The target is 5-carboxymethyl-2-hydroxymuconate Delta-isomerase from Hirschia.

Target sequence: MPNCLVEYSAPIAQHISPKQLVDTVQAAAIASDLFKPETVKTRALPFDCYTDHDGNPDFIHVTVAILPGRTPQQRQHLAQTMISNLKTLELSSTTLTVDIKDLDPAYTKTSI

Starting minibinder sequence: SITFDEFVDFAMRVLGSDDPEMRSFFSRQRHDFEAFAAEHGGRLSEADLRELAQQMAAGFAAYQAN

A model of the two together, with the target as the first chain:
């Protein structure tokens, strides 16, 4: 049940499509081997106003919200898999960050 | 020292499980086993192996929860 939110500096879209970015993050979550592939959800949001990130004009920040129960090693593996897949995009002057957080116990999903 | 494949067999036995989905999930967690072993100096006591098996069982429960 991972929910992946990709926040990125808007100029990133000049080099890769937002769909490609979403697909890269989606594939990384699946490749981590922690989740049923059909449960992974990914979305992206551009930012027009932001400070530079460690001297870089661009950033990509991924937040992965997961159900609790994964070990610190599994969480580190997830984060590293995200970084490795993002590096395959071969962007320049872009700061990559990943945050892993637990979903609240009240997290609820339904379909209509 | 125990190999990863031997650990998976051990974990399934101590958990009392023959669930093929659980075994498949555990078999994909080599990275977790290697990181845990490295954290413990490359040697894992039986207590360490039981602890890792319980942690992986919790991970499987999370994997199954949708």
């Amino acid at each position: 049940m991972p929910n992946c939110l990709v926040e990125y500096s808007a100029p990133i879209a000049q080099h890769i499509s937002p769909k490609q970015l979403v697909d890269t993050v989606q594939a990384a979550a699946i490749a981590s081997d922690l989740f049923k592939p059909e449960t992974v959800k990914t979305r992206a949001l551009p930012f027009d106003c932001y400070t530079d990130h460690d001297g870089n004009p661009d950033f990509i920040h991924v937040t992965v919200a997961i159900l609790p129960g994964r070990t610190p090693q599994q969480r580190q593996h997830l984060a590293q898999t995200m970084i490795s897949n993002l590096k395959t995009l071969e962007l320049s002057s872009t700061t990559l960050t990943v945050d892993i957080k637990d979903l609240d116990p009240a997290y609820t999903k339904t379909s209509i | 020292s125990i190999t990863f494949d031997e650990f998976v067999d051990f974990a399934m036995r101590v958990l009392g499980s023959d669930d093929p989905e659980m075994r498949s999930f555990f078999s994909r967690q080599r990275h977790d086993f290697e990181a845990f072993a490295a954290e413990h100096g490359g040697r894992l006591s039986e207590a360490d192996l039981r602890e890792l098996a319980q942690q992986m069982a919790a991970g499987f429960a999370a994997y199954q929860a949708n």

All structures and binding changes described here are computed predictions, not measurements.

## Step 1: F25T and A58V

Does the variant with F25T in helix 2 and A58V in helix 3 outperform the starting binder?

Result: No, it is predicted to underperform. The binder trades an aromatic ring for a small polar group and gains two beta-branched residues, which generally suit helices poorly. Neither design is placed reliably on the target, so contacts cannot explain the difference. The starting design remains the parent, the best design so far.

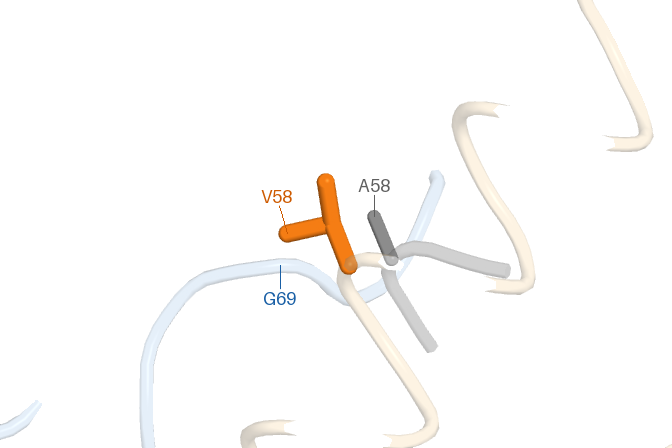
A58V is shown near target Gly69, with the old side chain gray, the new one orange and target residues blue. Only one of the repeated predictions is pictured each time, with dashes for its possible hydrogen bonds; only those that persist from model to model count as bonds in the text.

## Step 2: Q29S and A62F

Would Q29S in helix 2 and A62F in helix 3 compromise the binder's hold?

Result: Yes, the predicted hold weakens. One substitution shortens a polar side chain, and the other replaces a methyl group with a bulky aromatic one. The binding arrangement stays uncertain, leaving the cause open, and neither is kept.

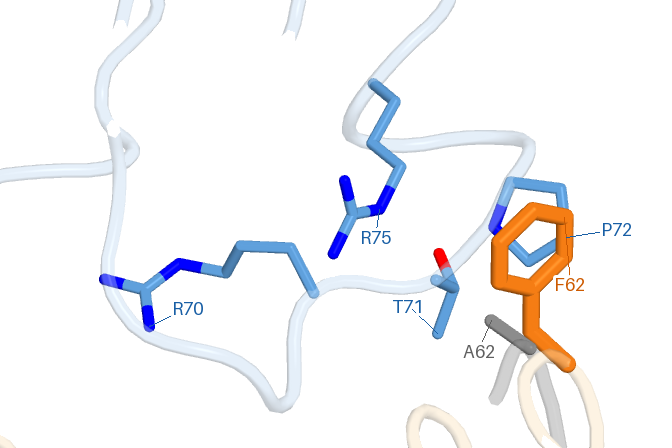
A62F is shown with target Arg70, Thr71, Pro72 and Arg75, the old binder overlaid on the new pose.

## Step 3: A35Q and A62G

Does binding survive A35Q in helix 2 and A62G in helix 3 intact?

Result: No, predicted binding weakens. Glycine may loosen the end of the binder's helix, but there is still no dependable model of the interface to check this against. The parent is unchanged.

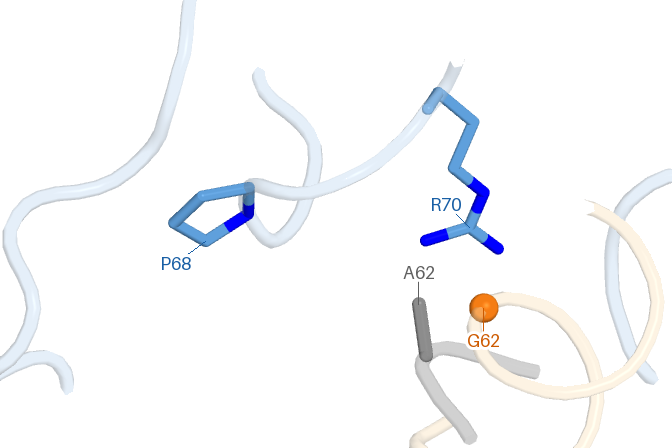
A62G is shown with target Pro68 and Arg70.

## Step 4: H31F and G59S

Does the variant with H31F in helix 2 and G59S in helix 3 outperform the parent?

Result: Yes, it is predicted to bind better. The binder now settles into a defined position, with its Phe31 against target Gln74 and His77. Binder Ser59 hydrogen-bonds to target Gln74, and its backbone bonds to that of target Gly69. The ring plausibly supplies a packing surface while the small serine fits close to the target loop, though their contributions cannot be separated. Both are carried forward.

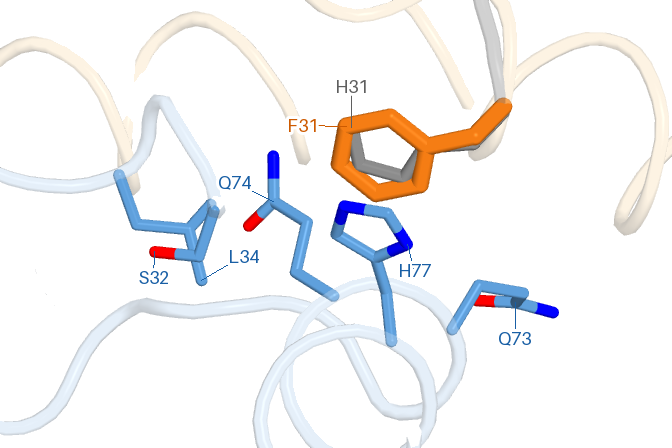
H31F is shown with target Ser32, Leu34, Gln73, Gln74 and His77.

## Step 5: F25Y and N66D

Would F25Y in helix 2 and N66D at the binder's C-terminus compromise its hold?

Result: Unlikely; the hold is expected to tighten. Binder Phe25 only grazes the target, whereas Tyr25 rests on target Leu34 and hydrogen-bonds to Gln74, although binder Asp32 loses its own bond to that glutamine. Like the asparagine before it, binder Asp66 lies against target Thr39, but it adds packing with Met1, a salt bridge to Arg70 and a backbone hydrogen bond to Lys109. Both the new hydroxyl and the new charge appear to find partners, and this variant becomes the parent.

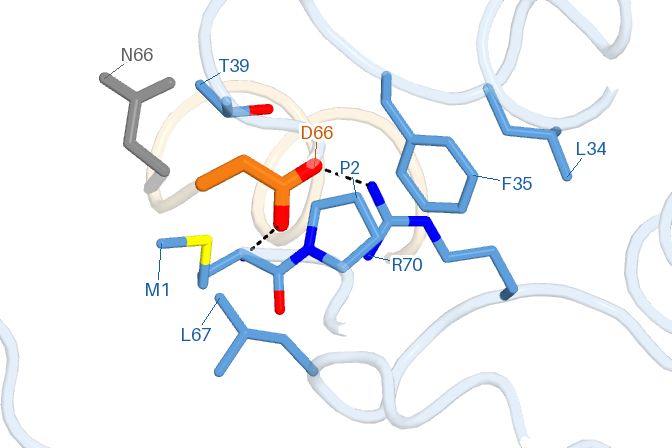
N66D is shown with target residues including Met1, Thr39 and Arg70.

## Step 6: F31T and Y63V

Does binding survive F31T in helix 2 and Y63V in helix 3 intact?

Result: No, predicted binding weakens sharply. In the parent, Phe31 lies against target Gln74 and His77, and binder Tyr63 covers target Leu34, Phe35 and Lys36. With both rings gone, the binder has no reliable placement, perhaps because the short replacements cannot span these surfaces. Both substitutions are dropped.

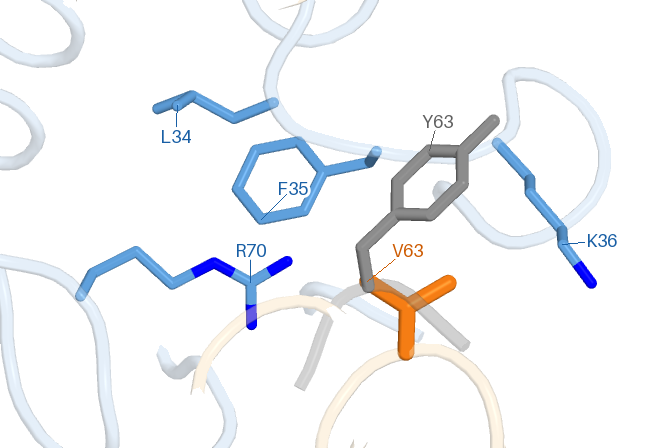
Y63V is shown with target Leu34, Phe35, Lys36 and Arg70.

## Step 7: Y63K and A65Y

Does the variant with Y63K and A65Y, both in helix 3, outperform the parent?

Result: No, it is predicted to do far worse, and its position on the target becomes uncertain. Lysine replaces the binder's ring with a positive charge that target Lys36 may repel. Tyrosine adds bulk where binder Ala65 only brushes target Leu67. Either could be responsible, and the parent stays.

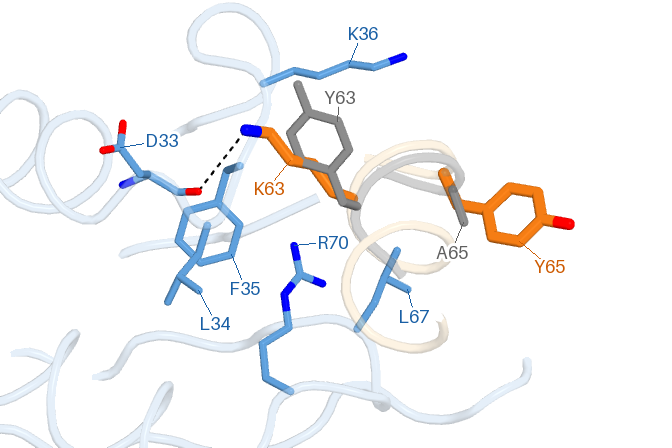
Y63K and A65Y are shown with target residues including Leu34, Phe35, Lys36 and Leu67.

## Step 8: Y25A and F36D

Would Y25A and F36D, both in helix 2, compromise the hold?

Result: Yes, severely, according to the prediction. Alanine lacks the ring and hydroxyl with which binder Tyr25 engages target Leu34 and Gln74. Binder Phe36 hardly meets target Gln73, but an aspartate there might destabilize the helix. No clear binding arrangement remains, and the pair is discarded.

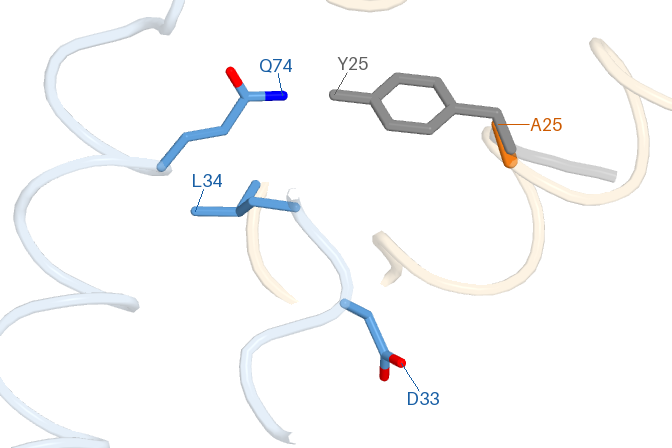
Y25A is shown with target Asp33, Leu34 and Gln74.

## Step 9: A62E and D66I

Does binding survive A62E in helix 3 and D66I at the C-terminus intact?

Result: No, modelled binding falls steeply. Binder Ala62 fits against target Arg70, while the larger Glu62 makes only glancing contacts. Binder Ile66 cannot form the salt bridge to that arginine and merely skims target Met1. Hydrogen bonds from binder Tyr25 and Gln29 to target Gln74 also disappear, as does the backbone bond to target Gly69. New contacts, including salt bridges to target Asp33 and Lys36, apparently cannot compensate. The parent stays.

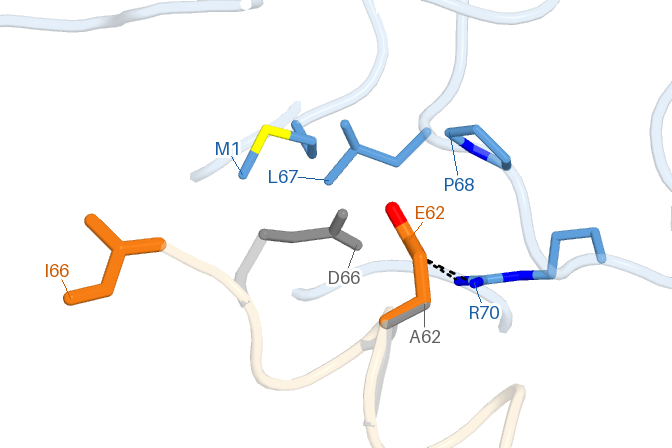
D66I and A62E are shown with target Met1, Leu67, Pro68 and Arg70, the old binder overlaid on the new pose.

## Step 10: L52H and Q55E

Does the variant with L52H and Q55E, both in helix 3, outperform the parent?

Result: Yes, predicted binding improves greatly. Binder Leu52 has no consistent target contact, and His52 just reaches target Thr71 and Gln73. Binder Gln55 sits against target Thr71, while Glu55 only brushes it and Gly69. These light contacts do not explain so large a gain. Both substitutions join the parent.

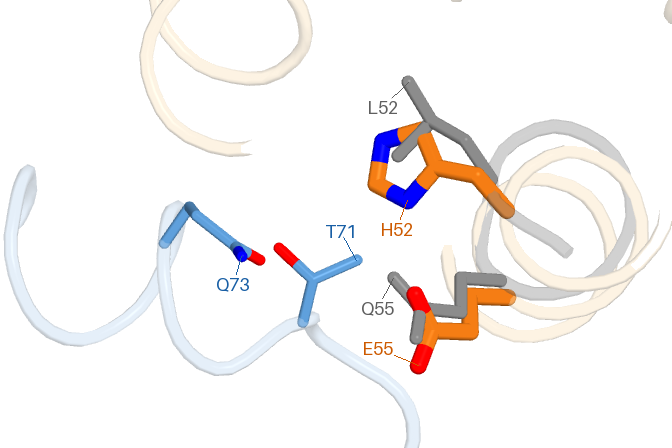
Q55E and L52H are shown with target Thr71 and Gln73.

## Step 11: D32Y and Y63V

Would D32Y in helix 2 and Y63V in helix 3 compromise the hold?

Result: Yes, a much weaker hold is predicted. Binder Tyr32 lies across target Thr71, Gln73 and Gln74 but lacks the aspartate's hydrogen bond to Thr71. Binder Val63 still meets target Lys36 but loses Phe35. The bonds from binder Tyr25 to target Gln74 and binder Ser59 to target Gly69 go too, suggesting that the altered shapes disturb the wider fit. Neither substitution is kept.

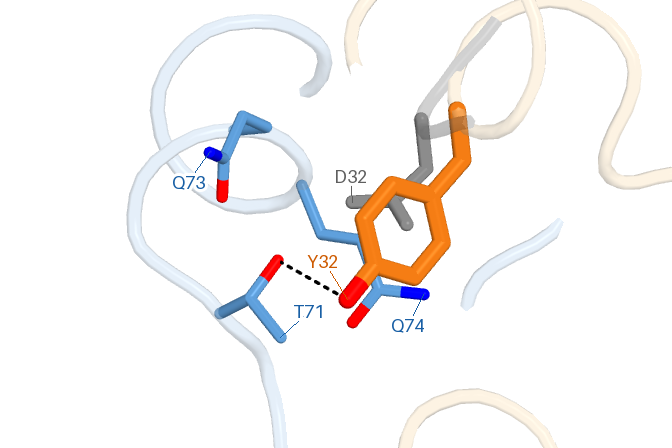
D32Y is shown with target Thr71, Gln73 and Gln74.

## Step 12: E39I and S59M

Does binding survive E39I in helix 2 and S59M in helix 3 intact?

Result: No, it is predicted to weaken greatly. Binder Ile39 loses the glutamate's hydrogen bond to target Gln73. Binder Met59 leans on target Thr71 and Gln74 but gives up the serine's bonds to Gly69 and Gln74, and binder Gln29 and Asp32 lose hydrogen bonds as well. Nonpolar bulk seems a poor replacement for this polar network. The parent stays.

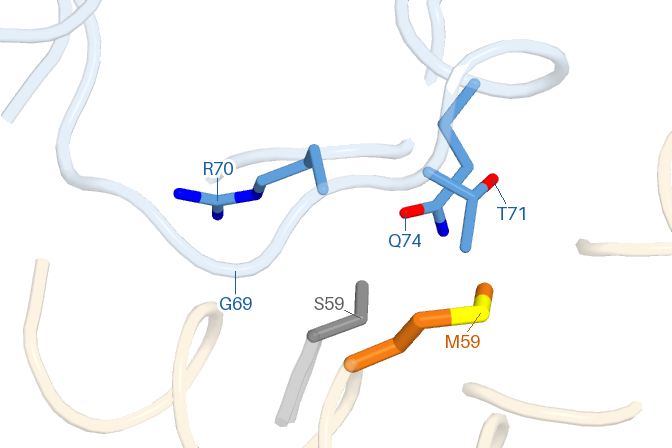
S59M is shown with target Gly69, Arg70, Thr71 and Gln74.

## Step 13: Y63E and D66Y

Does the variant with Y63E in helix 3 and D66Y at the C-terminus outperform the parent?

Result: No, its computed binding is far poorer. The binder loses both the ring beside target Phe35 and Lys36 and the acidic side chain paired with target Arg70, and it can no longer be placed with confidence. Ring and charge apparently cannot trade places, so the parent is retained.

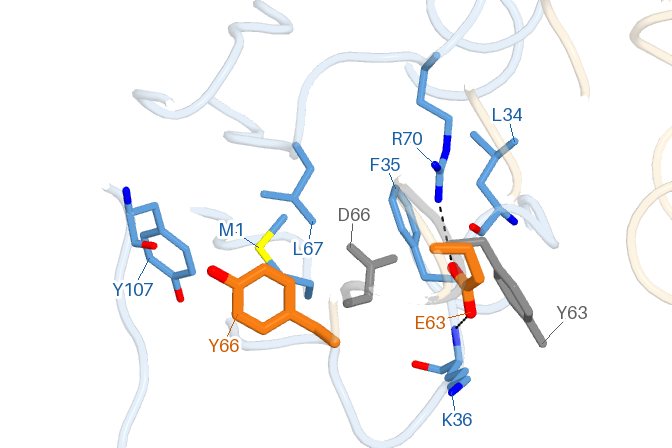
D66Y and Y63E are shown with target residues including Met1, Phe35, Lys36 and Arg70.

## Step 14: F31Y and M56V

Would F31Y in helix 2 and M56V in helix 3 compromise the hold?

Result: Yes, the expected loss is large. Binder Tyr31 meets target Gln74 and His77 just as phenylalanine does, and binder Val56 loses only faint contacts with target Thr71 and Gln74. The contacts leave the drop unexplained; a poorly accommodated hydroxyl or disturbed packing within the binder is possible. Both are dropped.

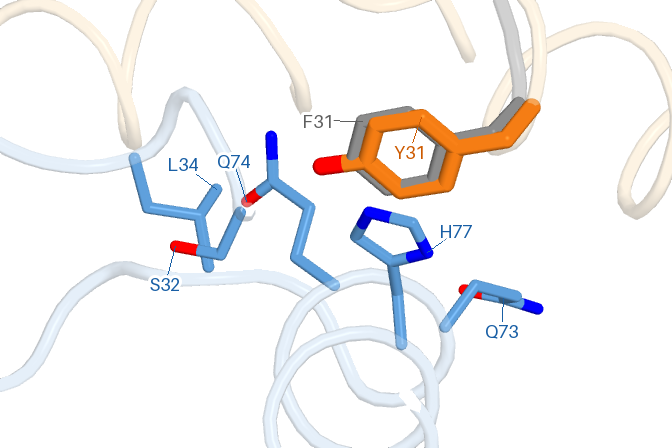
F31Y is shown with target Ser32, Leu34, Gln73, Gln74 and His77.

## Step 15: F36Y and A58R

Does binding survive F36Y in helix 2 and A58R in helix 3 intact?

Result: Yes, and it is predicted to improve. Binder Tyr36 rests against target Gln73, which the phenylalanine hardly reaches, and a more polar ring may suit that amide. Binder Arg58, like the alanine, only grazes target Gly69. The contact change is at position 36, but neither substitution is tested alone. Both are carried forward.

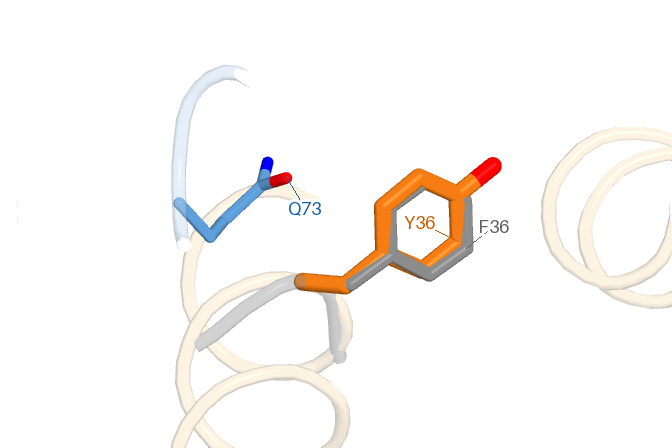
F36Y is shown with target Gln73.

## Step 16: Y25F and S59D

Does the variant with Y25F in helix 2 and S59D in helix 3 outperform the parent?

Result: No, it is predicted to fall far short. Binder Phe25 loses the tyrosine's hydrogen bond to target Gln74 and its packing with Leu34. Binder Asp59 still bonds to target Gln74, but the backbone link to Gly69 is gone. Binder Gln29 and Asp32 also lose hydrogen bonds, suggesting an interdependent network that new contacts with target Met1, Asp33 and Lys36 cannot replace. The parent stays.

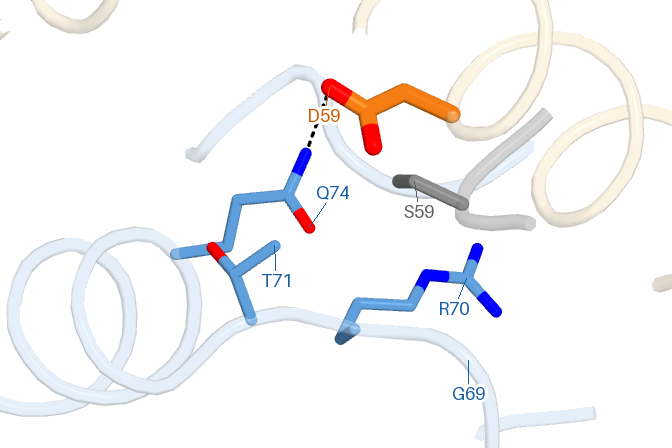
S59D is shown with target Gly69, Arg70, Thr71 and Gln74.

## Step 17: E21R and Y63M

Would E21R in helix 2 and Y63M in helix 3 compromise the hold?

Result: Yes, the modelled hold is much weaker. Binder Glu21 lightly touches target Lys36, whereas Arg21 has no lasting contact and may be repelled. Binder Met63 keeps target Phe35 and Lys36 but loses Leu34, perhaps for lack of a broad ring. Binder Gln64 gains a backbone hydrogen bond to target Lys36, seemingly too little to compensate. Neither substitution is kept.

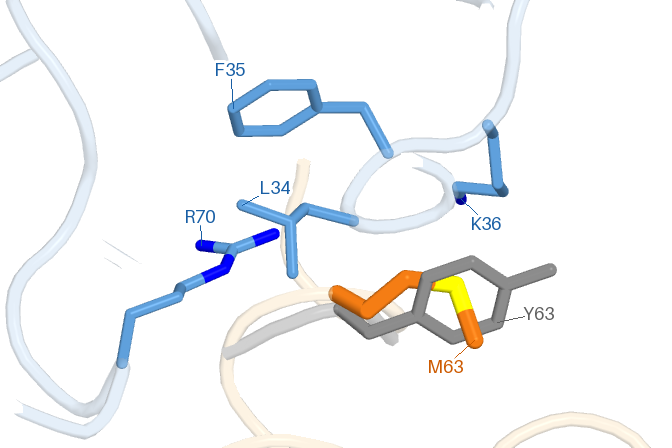
Y63M is shown with target Leu34, Phe35, Lys36 and Arg70.

## Which design comes out best?

The design from step 15 is predicted to bind far better than the start, with a confidently modelled interface. It carries F25Y, H31F, F36Y, L52H, Q55E, A58R, G59S and N66D.

Final sequence: SITFDEFVDFAMRVLGSDDPEMRSYFSRQRFDFEAYAAEHGGRLSEADLREHAQEMARSFAAYQAD

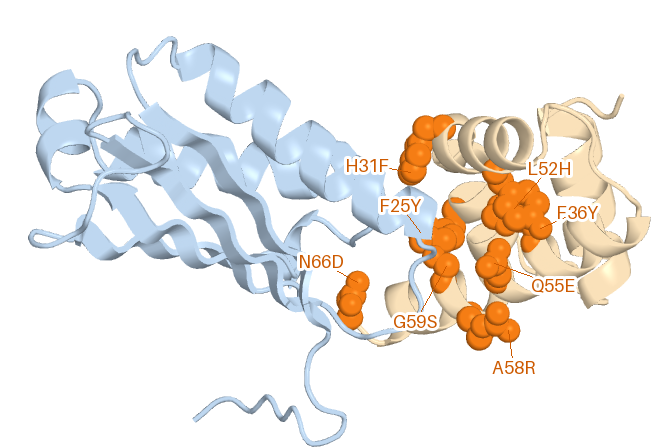
The final complex is shown with the target pale blue, the binder pale orange and the side chains that differ from the start as orange spheres.

## What does this target want from a binder?

Because the substitutions come in pairs, preferences at single positions are inferences. The predictions favor a hydrogen-bond network around target Gln74, supplied by binder Tyr25, Gln29 and a small Ser59, whose backbone also bonds to target Gly69. Nearby, the binder's acidic Asp32 and Glu39 bond to target Thr71 and Gln73, respectively.

Around this polar center, they favor aromatic binder residues: Phe31 on target Gln74 and His77, Tyr36 on target Gln73, and Tyr63 across target Leu34, Phe35 and Lys36. Target Arg70 is best met by the binder's small Ala62 and negatively charged Asp66. Binder His52 and Glu55 are favored together, for unclear reasons.

The predictions argue against replacing binder Tyr63, removing the hydroxyl at 25, enlarging 59 or 62, or exchanging the acids at 32, 39 and 66 for hydrophobic or aromatic groups. They also disfavor gaining salt bridges elsewhere at the cost of the hydrogen bonds to target Gly69 and Gln74.